# Reshaping a nanobody against trehalose 6-phosphate phosphatase

The target was a bacterial trehalose 6-phosphate phosphatase, an enzyme that removes a phosphate to release the sugar trehalose. The binding site spanned several helices and the strands and loops beside them.

Target sequence: MKDLFKSLPELSKKLFTAKGCLVMLDFDGTLSPLAKTPSLAYLPKTNKEILKKISRLAQTAIVSGRGLSDIKQKIGIKGLIYSGNHGLEWQIGSERGKIKLPATILRAMALANKRLTNLRKGYPGALLENKGLTLSLHYRLVSSNLREQLLKEAREIVSTFQKQRLLAMNEDKKTLEIRPHLRWNKGHWVKFLRKKLGKQLLPIYIGDSTADEDVFKILKSGITIKVGKGCDGKAKYLCRDIKQVNLFLNWLSTKL

Starting nanobody: QVQLVESGGGLVQAGGSLRLSCAASGFDFDVWRMEWYRQAPGKEREGVARINPDGHGTRYADSVKGRFTISRDNAKNTVYLQMNSLKPEDTAVYYCNVVRSRRYRPLQEYWGQGTQVTVSA

Backbone model:
Amino acid sequence: MKDLFKSLPELSKKLFTAKGCLVMLDFDGTLSPLAKTPSLAYLPKTNKEILKKISRLAQTAIVSGRGLSDIKQKIGIKGLIYSGNHGLEWQIGSERGKIKLPATILRAMALANKRLTNLRKGYPGALLENKGLTLSLHYRLVSSNLREQLLKEAREIVSTFQKQRLLAMNEDKKTLEIRPHLRWNKGHWVKFLRKKLGKQLLPIYIGDSTADEDVFKILKSGITIKVGKGCDGKAKYLCRDIKQVNLFLNWLSTKL
Amino acid sequence: QVQLVESGGGLVQAGGSLRLSCAASGFDFDVWRMEWYRQAPGKEREGVARINPDGHGTRYADSVKGRFTISRDNAKNTVYLQMNSLKPEDTAVYYCNVVRSRRYRPLQEYWGQGTQVTVSA
């Protein structure tokens, strides 16, 4: 990955030849500082203002693992495209959509939720977030000596449904995510959006997590930016933190 | 319907100047970015200059920077390309272009028929 701010001349040339842009951003760890709990996350005022400006200059989407209603409330900007639950539900203007889940998967998710709710009672600091279509077991506040046992037991609970190809799980940023076993992720949703709006739009994607790697893998000719430390992954550019994301978005607004 | 009509092309000696015009109709001209492209024989069409709706945000290809100036008159629905210090390698058909990327809707792209610019040594 290249340093984002050392690469601005290269990006300026790309933006000059583009017929228009599709700007796509994650929220947690990209536009908002990572918070101790999901409810404490917020959109900084400076990021809200620049997103409003960019939304008038380019098609702009928020691509989040949060439930659709939650991310819409946290951002609070009209004129954006919203994708929630890792692309399982979305809103494009007045159009709402979601992936219809088989009843067997819905039952598996409900059972997993019940069993994980019981499990977390033995682990102070564990938070189970039911996002309607997915579950997130947050363990950031669990004592470090208890995390491994919590994760072992949680994986055992989910493994039954995983063997039946009903559920899948992924771990990132002190969170165990439990999702429907579907060939559908943020990357698939981004492909869907690009087909809907026109593949000629230059895609720009900014994200910080493992779920965002699914997008980086598919945007070969786009501008892909990883936020945070560590240089492994499929993004082309790296920036350090949400302050650098804000600086980049301000610079980008002068190029649109 | 959307129409873009270029004019002002012609034959000119190296070092000379030309001013191209693009008359636009059939759309809300003052809200959209306008662009000039060019295509030399046997080459791919390439971007030359672009201008934001308010006339202040301009950008140029490196090969023409400092020699070409894009401008627009929103009252006349016209975009201009002032080409100075012309070189033989500027010889091309020059096209006016607009891309309408309305929120939530598919991208729509429109081109003029082009005007020939020939720069002799």

Numbering runs sequentially along each chain, without any antibody scheme. Every structure and outcome here was computed, and no affinity was measured.

At the start, the nanobody's R50, R59 and A61 gathered around the target's F16. Its CDR3 loop hydrogen-bonded through its backbone to the target's Q59 and L197, while V99 and E109 in that loop met the target's K19. Each step was made on, and compared with, the best design so far, called the current lead.

## Step 1: R103S and P106D

The binder was modified through R103S and P106D in CDR3, and its predicted affinity fell sharply. R103 had rested against the target's G79, and P106 had grazed its K196 and L197. The variant had no reliable pose, so its contacts could not be read. Losing proline's rigidity may have loosened the loop, but either change could have been responsible.

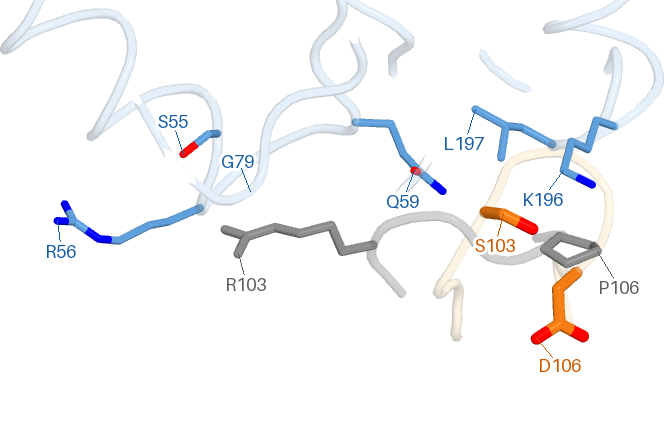
R103S and P106D, laid onto the earlier pose near the target's Q59, G79, K196 and L197, with old side chains in gray, new ones in orange and target residues in blue. The close-ups each come from a single predicted structure, whose polar contacts are dashed; the text goes by what most predictions agree on, which may be fewer bonds.

## Step 2: Y104R and L107T

Predicted binding after Y104R and L107T was greatly reduced. In CDR3, Y104 had lain against the target's G79, I81, I92 and G93, and L107 against its Q200 and L201. No convincing complex emerged. A charge beside two isoleucines and a small polar residue beside a leucine were both plausible liabilities.

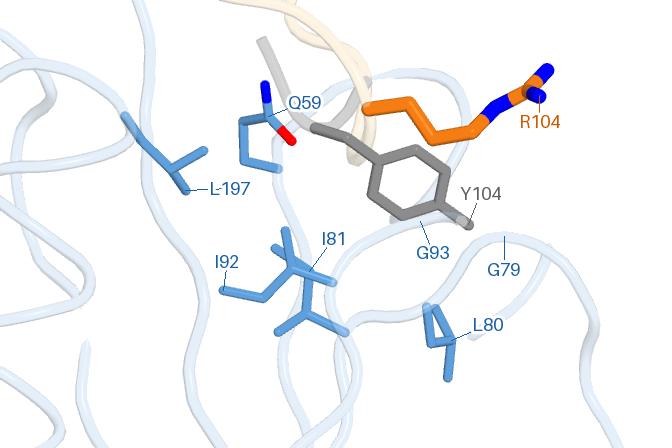
Y104R near the target's G79, I81, I92 and G93.

## Step 3: Y104N and L107I

Swapping in Y104N and L107I left a weaker predicted binder. N104 kept the hydrogen bonds to the target's Q59 and G79 but no longer packed against G79 or I81. I107 preserved leucine's contacts and added the target's G198. The thinner packing at 104 was a possible cause, though the pairing left that open.

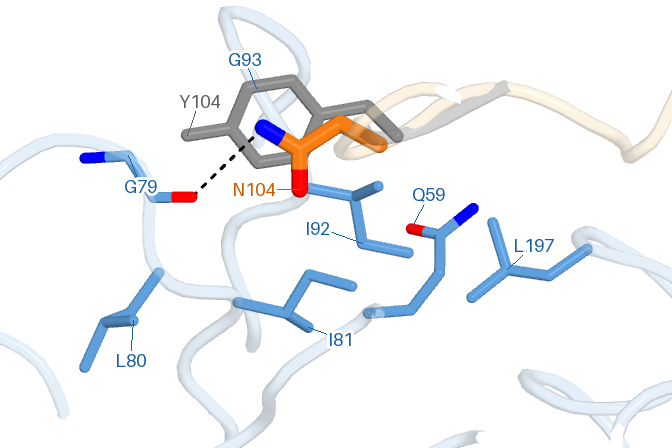
Y104N near the target's Q59, G79, I81 and I92.

## Step 4: R103Q and Y104G

With R103Q and Y104G, predicted affinity rose. Where arginine had only leaned on the target's G79, Q103 hydrogen-bonded to the backbone of its S55, A58 and T60 and packed against its Q59. G104 gave up all the tyrosine's packing and kept just the backbone bond to Q59.

Filling the space at 104 was evidently optional. Glycine may have let the loop settle where glutamine's amide could find partners, although neither change was tested alone. This variant became the current lead.

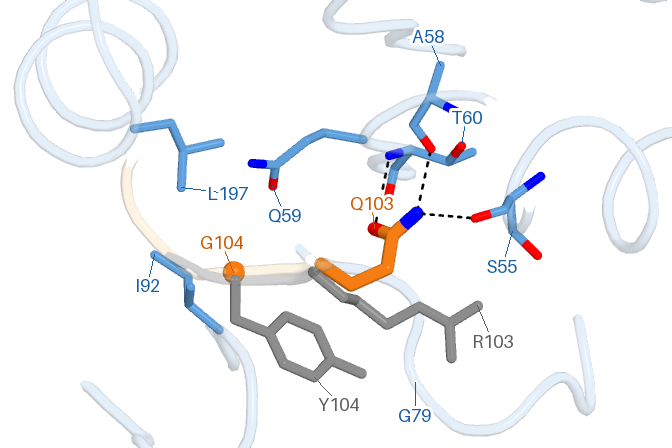
R103Q and Y104G near the target's S55, A58, Q59 and T60.

## Step 5: R50G and Q103F

Modelled binding after R50G and Q103F dropped steeply, and no pose could be trusted. R50, in CDR2, had packed on the target's F16 and bonded to the backbone of its L15 and K255. Neither glycine nor phenylalanine can form side-chain hydrogen bonds, so the pair probably weakened separate parts of the interface at once.

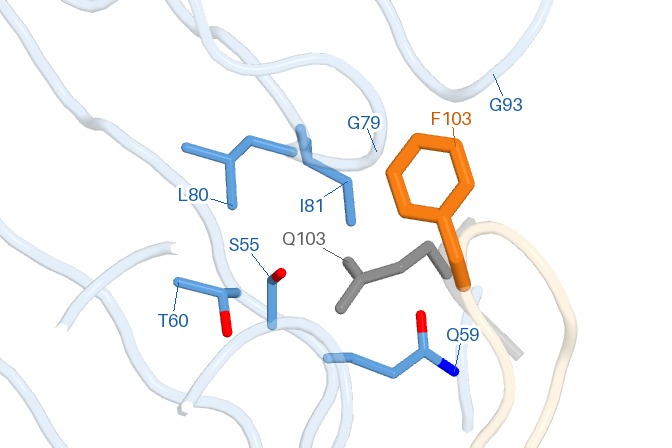
Q103F near the target's S55, Q59, T60 and G79.

## Step 6: R50A and Q103G

Introducing R50A and Q103G left the binder far weaker in the prediction, again without a dependable pose. Alanine was too short to replace arginine's reach around the target's F16, and glycine removed the amide that had bonded near its Q59. This step alone could not say which loss mattered.

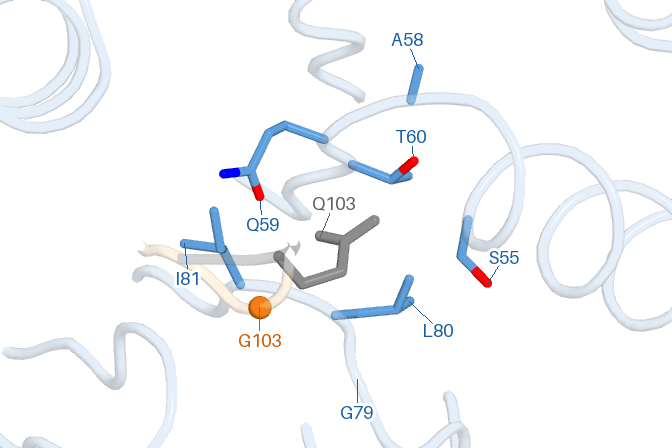
Q103G near the target's S55, A58, Q59 and T60.

## Step 7: Q103S and E109Y

The changes Q103S and E109Y sent computed affinity down sharply. E109, in CDR3, had formed a salt bridge with the target's K19, which neutral tyrosine could not replace. Serine also had less reach than glutamine. With no credible pose to inspect, the missing charge pair remained only a suspect.

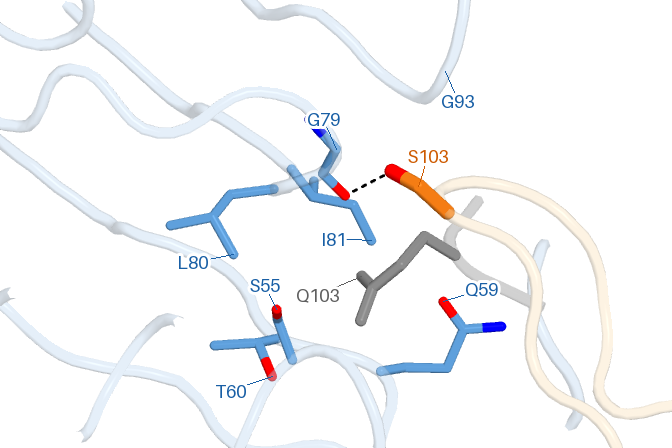
Q103S near the target's S55, Q59 and T60.

## Step 8: R102Y and G104K

Predicted binding after R102Y and G104K was much poorer, and the nanobody could not be placed with confidence. Both CDR3 residues had bonded to the target's Q59 through their backbones. Like arginine in step 2, lysine at 104 may have brought a charge too near the target's I81 and I92, though both came with a second change.

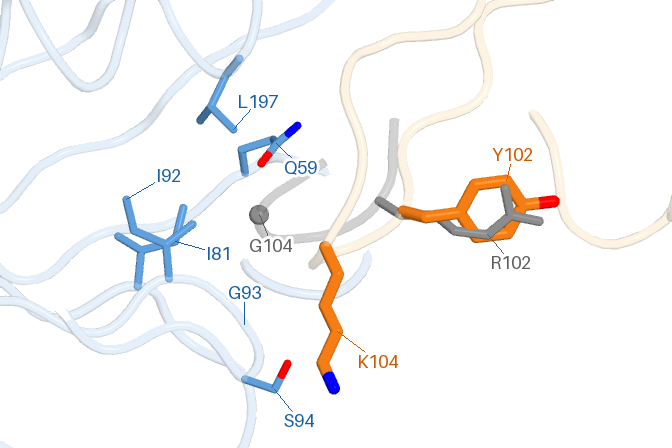
G104K and R102Y, laid onto the earlier pose near the target's Q59, I81 and I92.

## Step 9: N52Q

Swapping in N52Q gave a stronger predicted binder. In CDR2, N52 had only brushed L256, the last residue of the target chain. Q52 hydrogen-bonded to that residue's backbone. Glutamine carries the same amide one carbon farther out, which apparently closed the gap. This lone change earned the credit and was carried into the current lead.

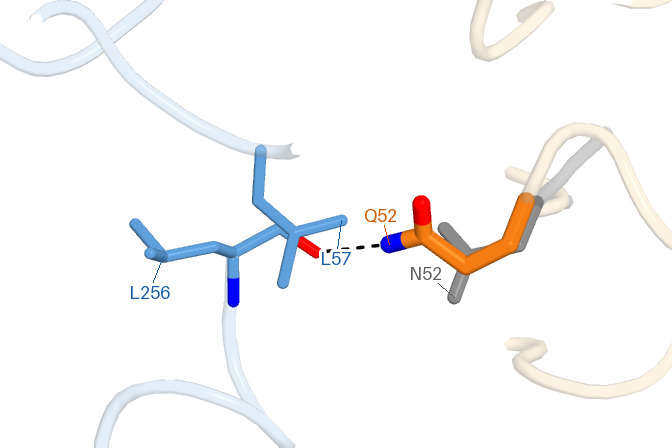
N52Q beside the target's L57 and L256.

## Step 10: V99L and P106L

With V99L and P106L in CDR3, predicted affinity held about steady. L99 packed on the target's K19 as valine had, and L106 turned a glancing contact with its L197 into real packing. The binder's Q52 and L107 gained contacts, while its R59 lost a bond to the target's K255. The larger hydrophobic residues seemed to be tolerated without adding much, and the current lead stayed.

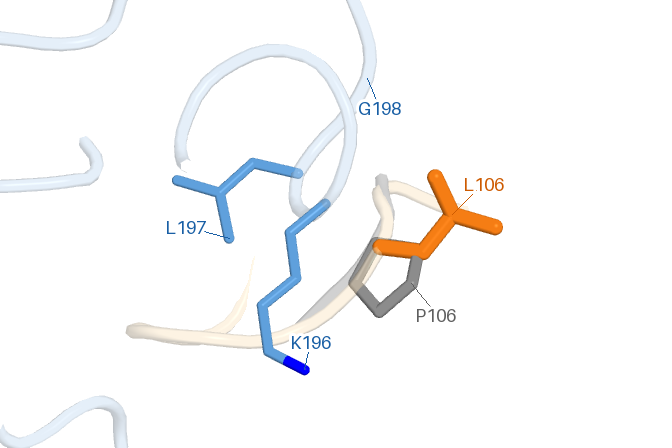
P106L beside the target's K196, L197 and G198.

## Step 11: Q52F and Q103H

Computed binding after Q52F and Q103H was greatly reduced. F52 packed on the target's K255 and L256 but could not keep glutamine's hydrogen bond. H103 kept bonds to the target's A58 and T60, lost the one to S55, and spread onto G79, L80 and I81. Meanwhile, the binder's R59 lost its bonds to the target's S12 and K255. The added packing apparently could not make up for the lost polar contacts.

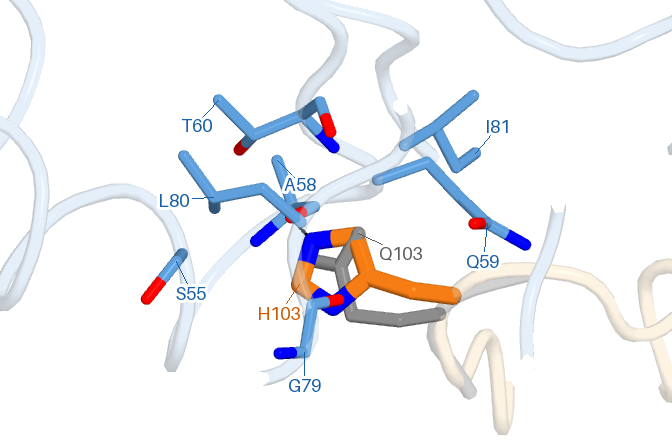
Q103H among the target's S55, A58, Q59, T60, G79, L80 and I81.

## Step 12: R50K and Q103G

Bringing in R50K and Q103G made the binder stronger in the prediction. K50 still packed on the target's F16 and bonded to its backbone, but traded arginine's bonds to L15 and K255 for one to A18. G103 replaced glutamine's side-chain contacts with a backbone bond to the target's Q59.

Elsewhere, the binder's R33, Q52 and P53 gained contacts with the target's K19, S253 and L57, respectively, while its R59 and R102 each lost a hydrogen bond. Q103G had also appeared in step 6, so the collapse there probably owed more to alanine at 50, although that design also lacked Q52. Both changes entered the current lead, with the credit shared.

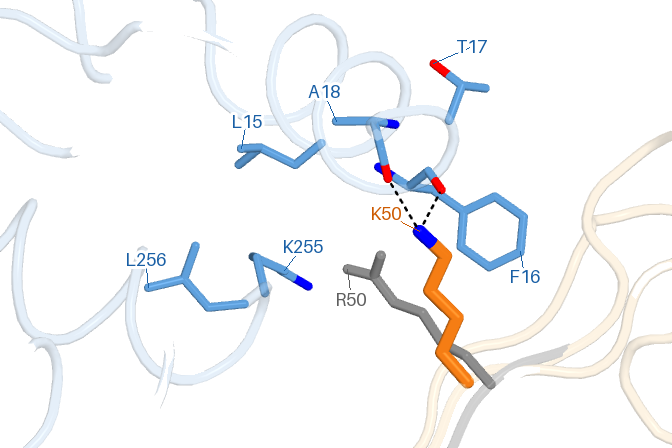
R50K near the target's L15, F16, A18 and K255.

## Step 13: V31L and L107H

After V31L and L107H, expected affinity stayed about level. In CDR1, L31 only skimmed the target's R56, as valine had. H107 kept the backbone bond to the target's L197 and the packing on Q200 and L201, suggesting that this spot did not require leucine. The binder's R33 lost its bond to the target's K19, and its R59 switched bonds from the target's S12 to K255. Neither change was kept.

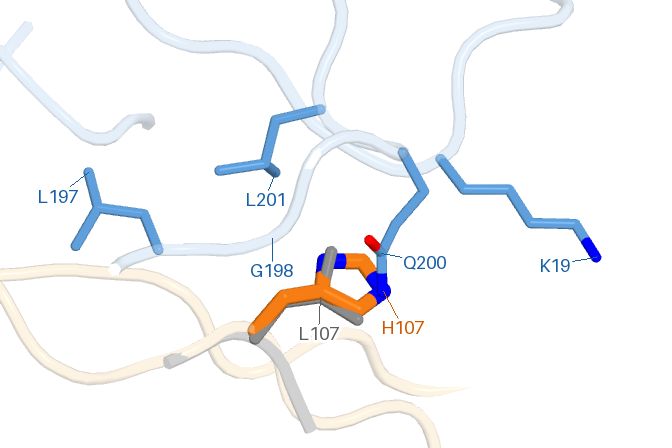
L107H beside the target's L197, Q200 and L201.

## Step 14: S101M

Predicted binding after S101M fell steeply. In CDR3, S101 had hydrogen-bonded to the target's Q59, whereas M101 merely grazed its K19 in a shifted pose. The binder's E35 and Y37 found the target's K19 and T17, but Q52 lost its bonds to S253 and L256, and P53 left L57. Replacing a small hydroxyl with a long nonpolar side chain seems to have unseated the nanobody.

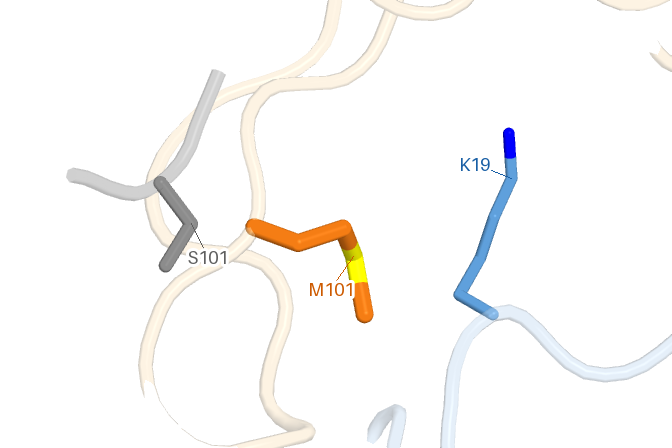
S101M near the target's K19, with the old binder laid onto the new pose.

## Step 15: G47V and P106W

Swapping in G47V and P106W left an about equally good predicted binder. V47, in the framework, packed on the target's F16, and W106 lay against its K196 and L197. Both original residues had made only faint contact. As in step 10, extra hydrophobic contact brought no clear gain, and the current lead stood.

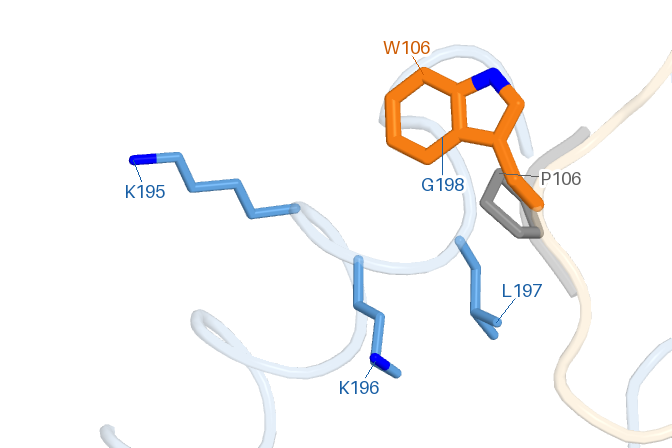
P106W beside the target's K196 and L197.

## Step 16: A49M

The framework change A49M lowered modelled affinity sharply. Both alanine and methionine scarcely reached the target's F16, and the only contact lost was between the binder's P53 and the target's L57. That hardly explains so large a drop. Methionine may have crowded the nanobody's own structure beneath CDR2.

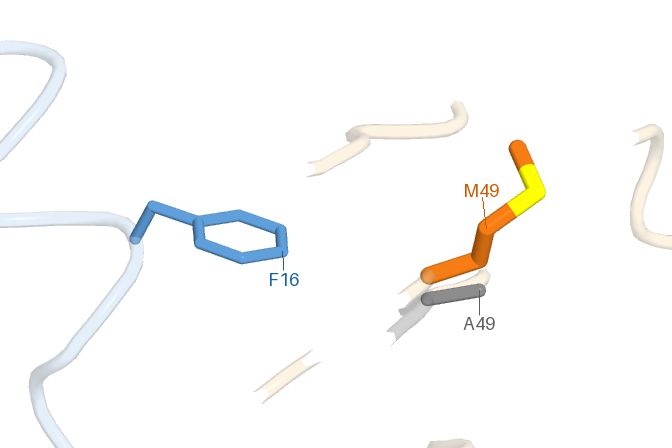
A49M near the target's F16.

## Step 17: L107I

Predicted binding after L107I was essentially unchanged. Isoleucine kept the backbone bond to the target's L197 and the packing on Q200 and L201, while the binder's R59 again switched bonds from the target's S12 to K255. The change was not kept. Its neutrality here hinted that Y104N had caused the decline in step 3, though in a different background.

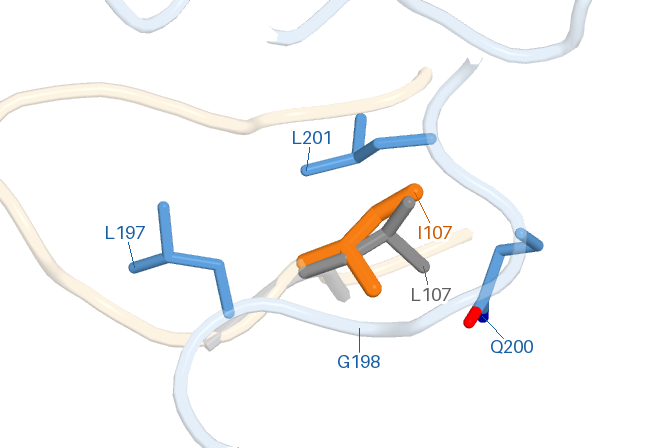
L107I beside the target's L197, Q200 and L201.

## What this target wants from a binder

The best design came from step 12 and carried R50K, N52Q, R103G and Y104G. It was predicted to bind far better than the starting nanobody, with a confidently modelled interface.

Final nanobody: QVQLVESGGGLVQAGGSLRLSCAASGFDFDVWRMEWYRQAPGKEREGVAKIQPDGHGTRYADSVKGRFTISRDNAKNTVYLQMNSLKPEDTAVYYCNVVRSRGGRPLQEYWGQGTQVTVSA

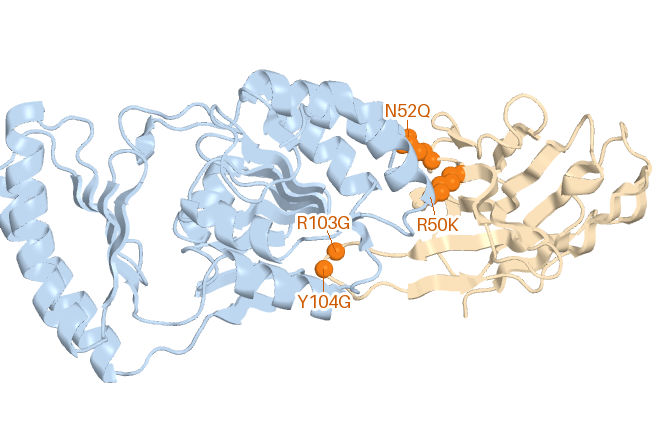
The whole final complex, with the target in pale blue, the binder in pale orange and side chains that differ from the start as orange spheres.

The predictions favored well-placed hydrogen bonds over added bulk. Around the target's Q59, that meant a small polar S101 and a CDR3 backbone free to make bonds through G103, G104 and R105. Glutamine also served at 103. At the end of the target chain, they favored Q52, whose amide reached the backbone of S253 and L256.

Beside the target's F16, the favored designs kept a long, positively charged residue at 50, supported by the binder's R59 and A61. They also kept an acidic E109 opposite the target's K19. Position 107 supplied a backbone bond to the target's L197 and accepted leucine, isoleucine or histidine, while larger hydrophobic residues at 47, 99 and 106 offered no clear benefit.

The clearest things to avoid were methionines at 49 and 101, each predicted to be very costly alone. Paired changes argued more tentatively against a tiny residue at 50, an aromatic at 52, a positive charge at 104 and losing the acid at 109.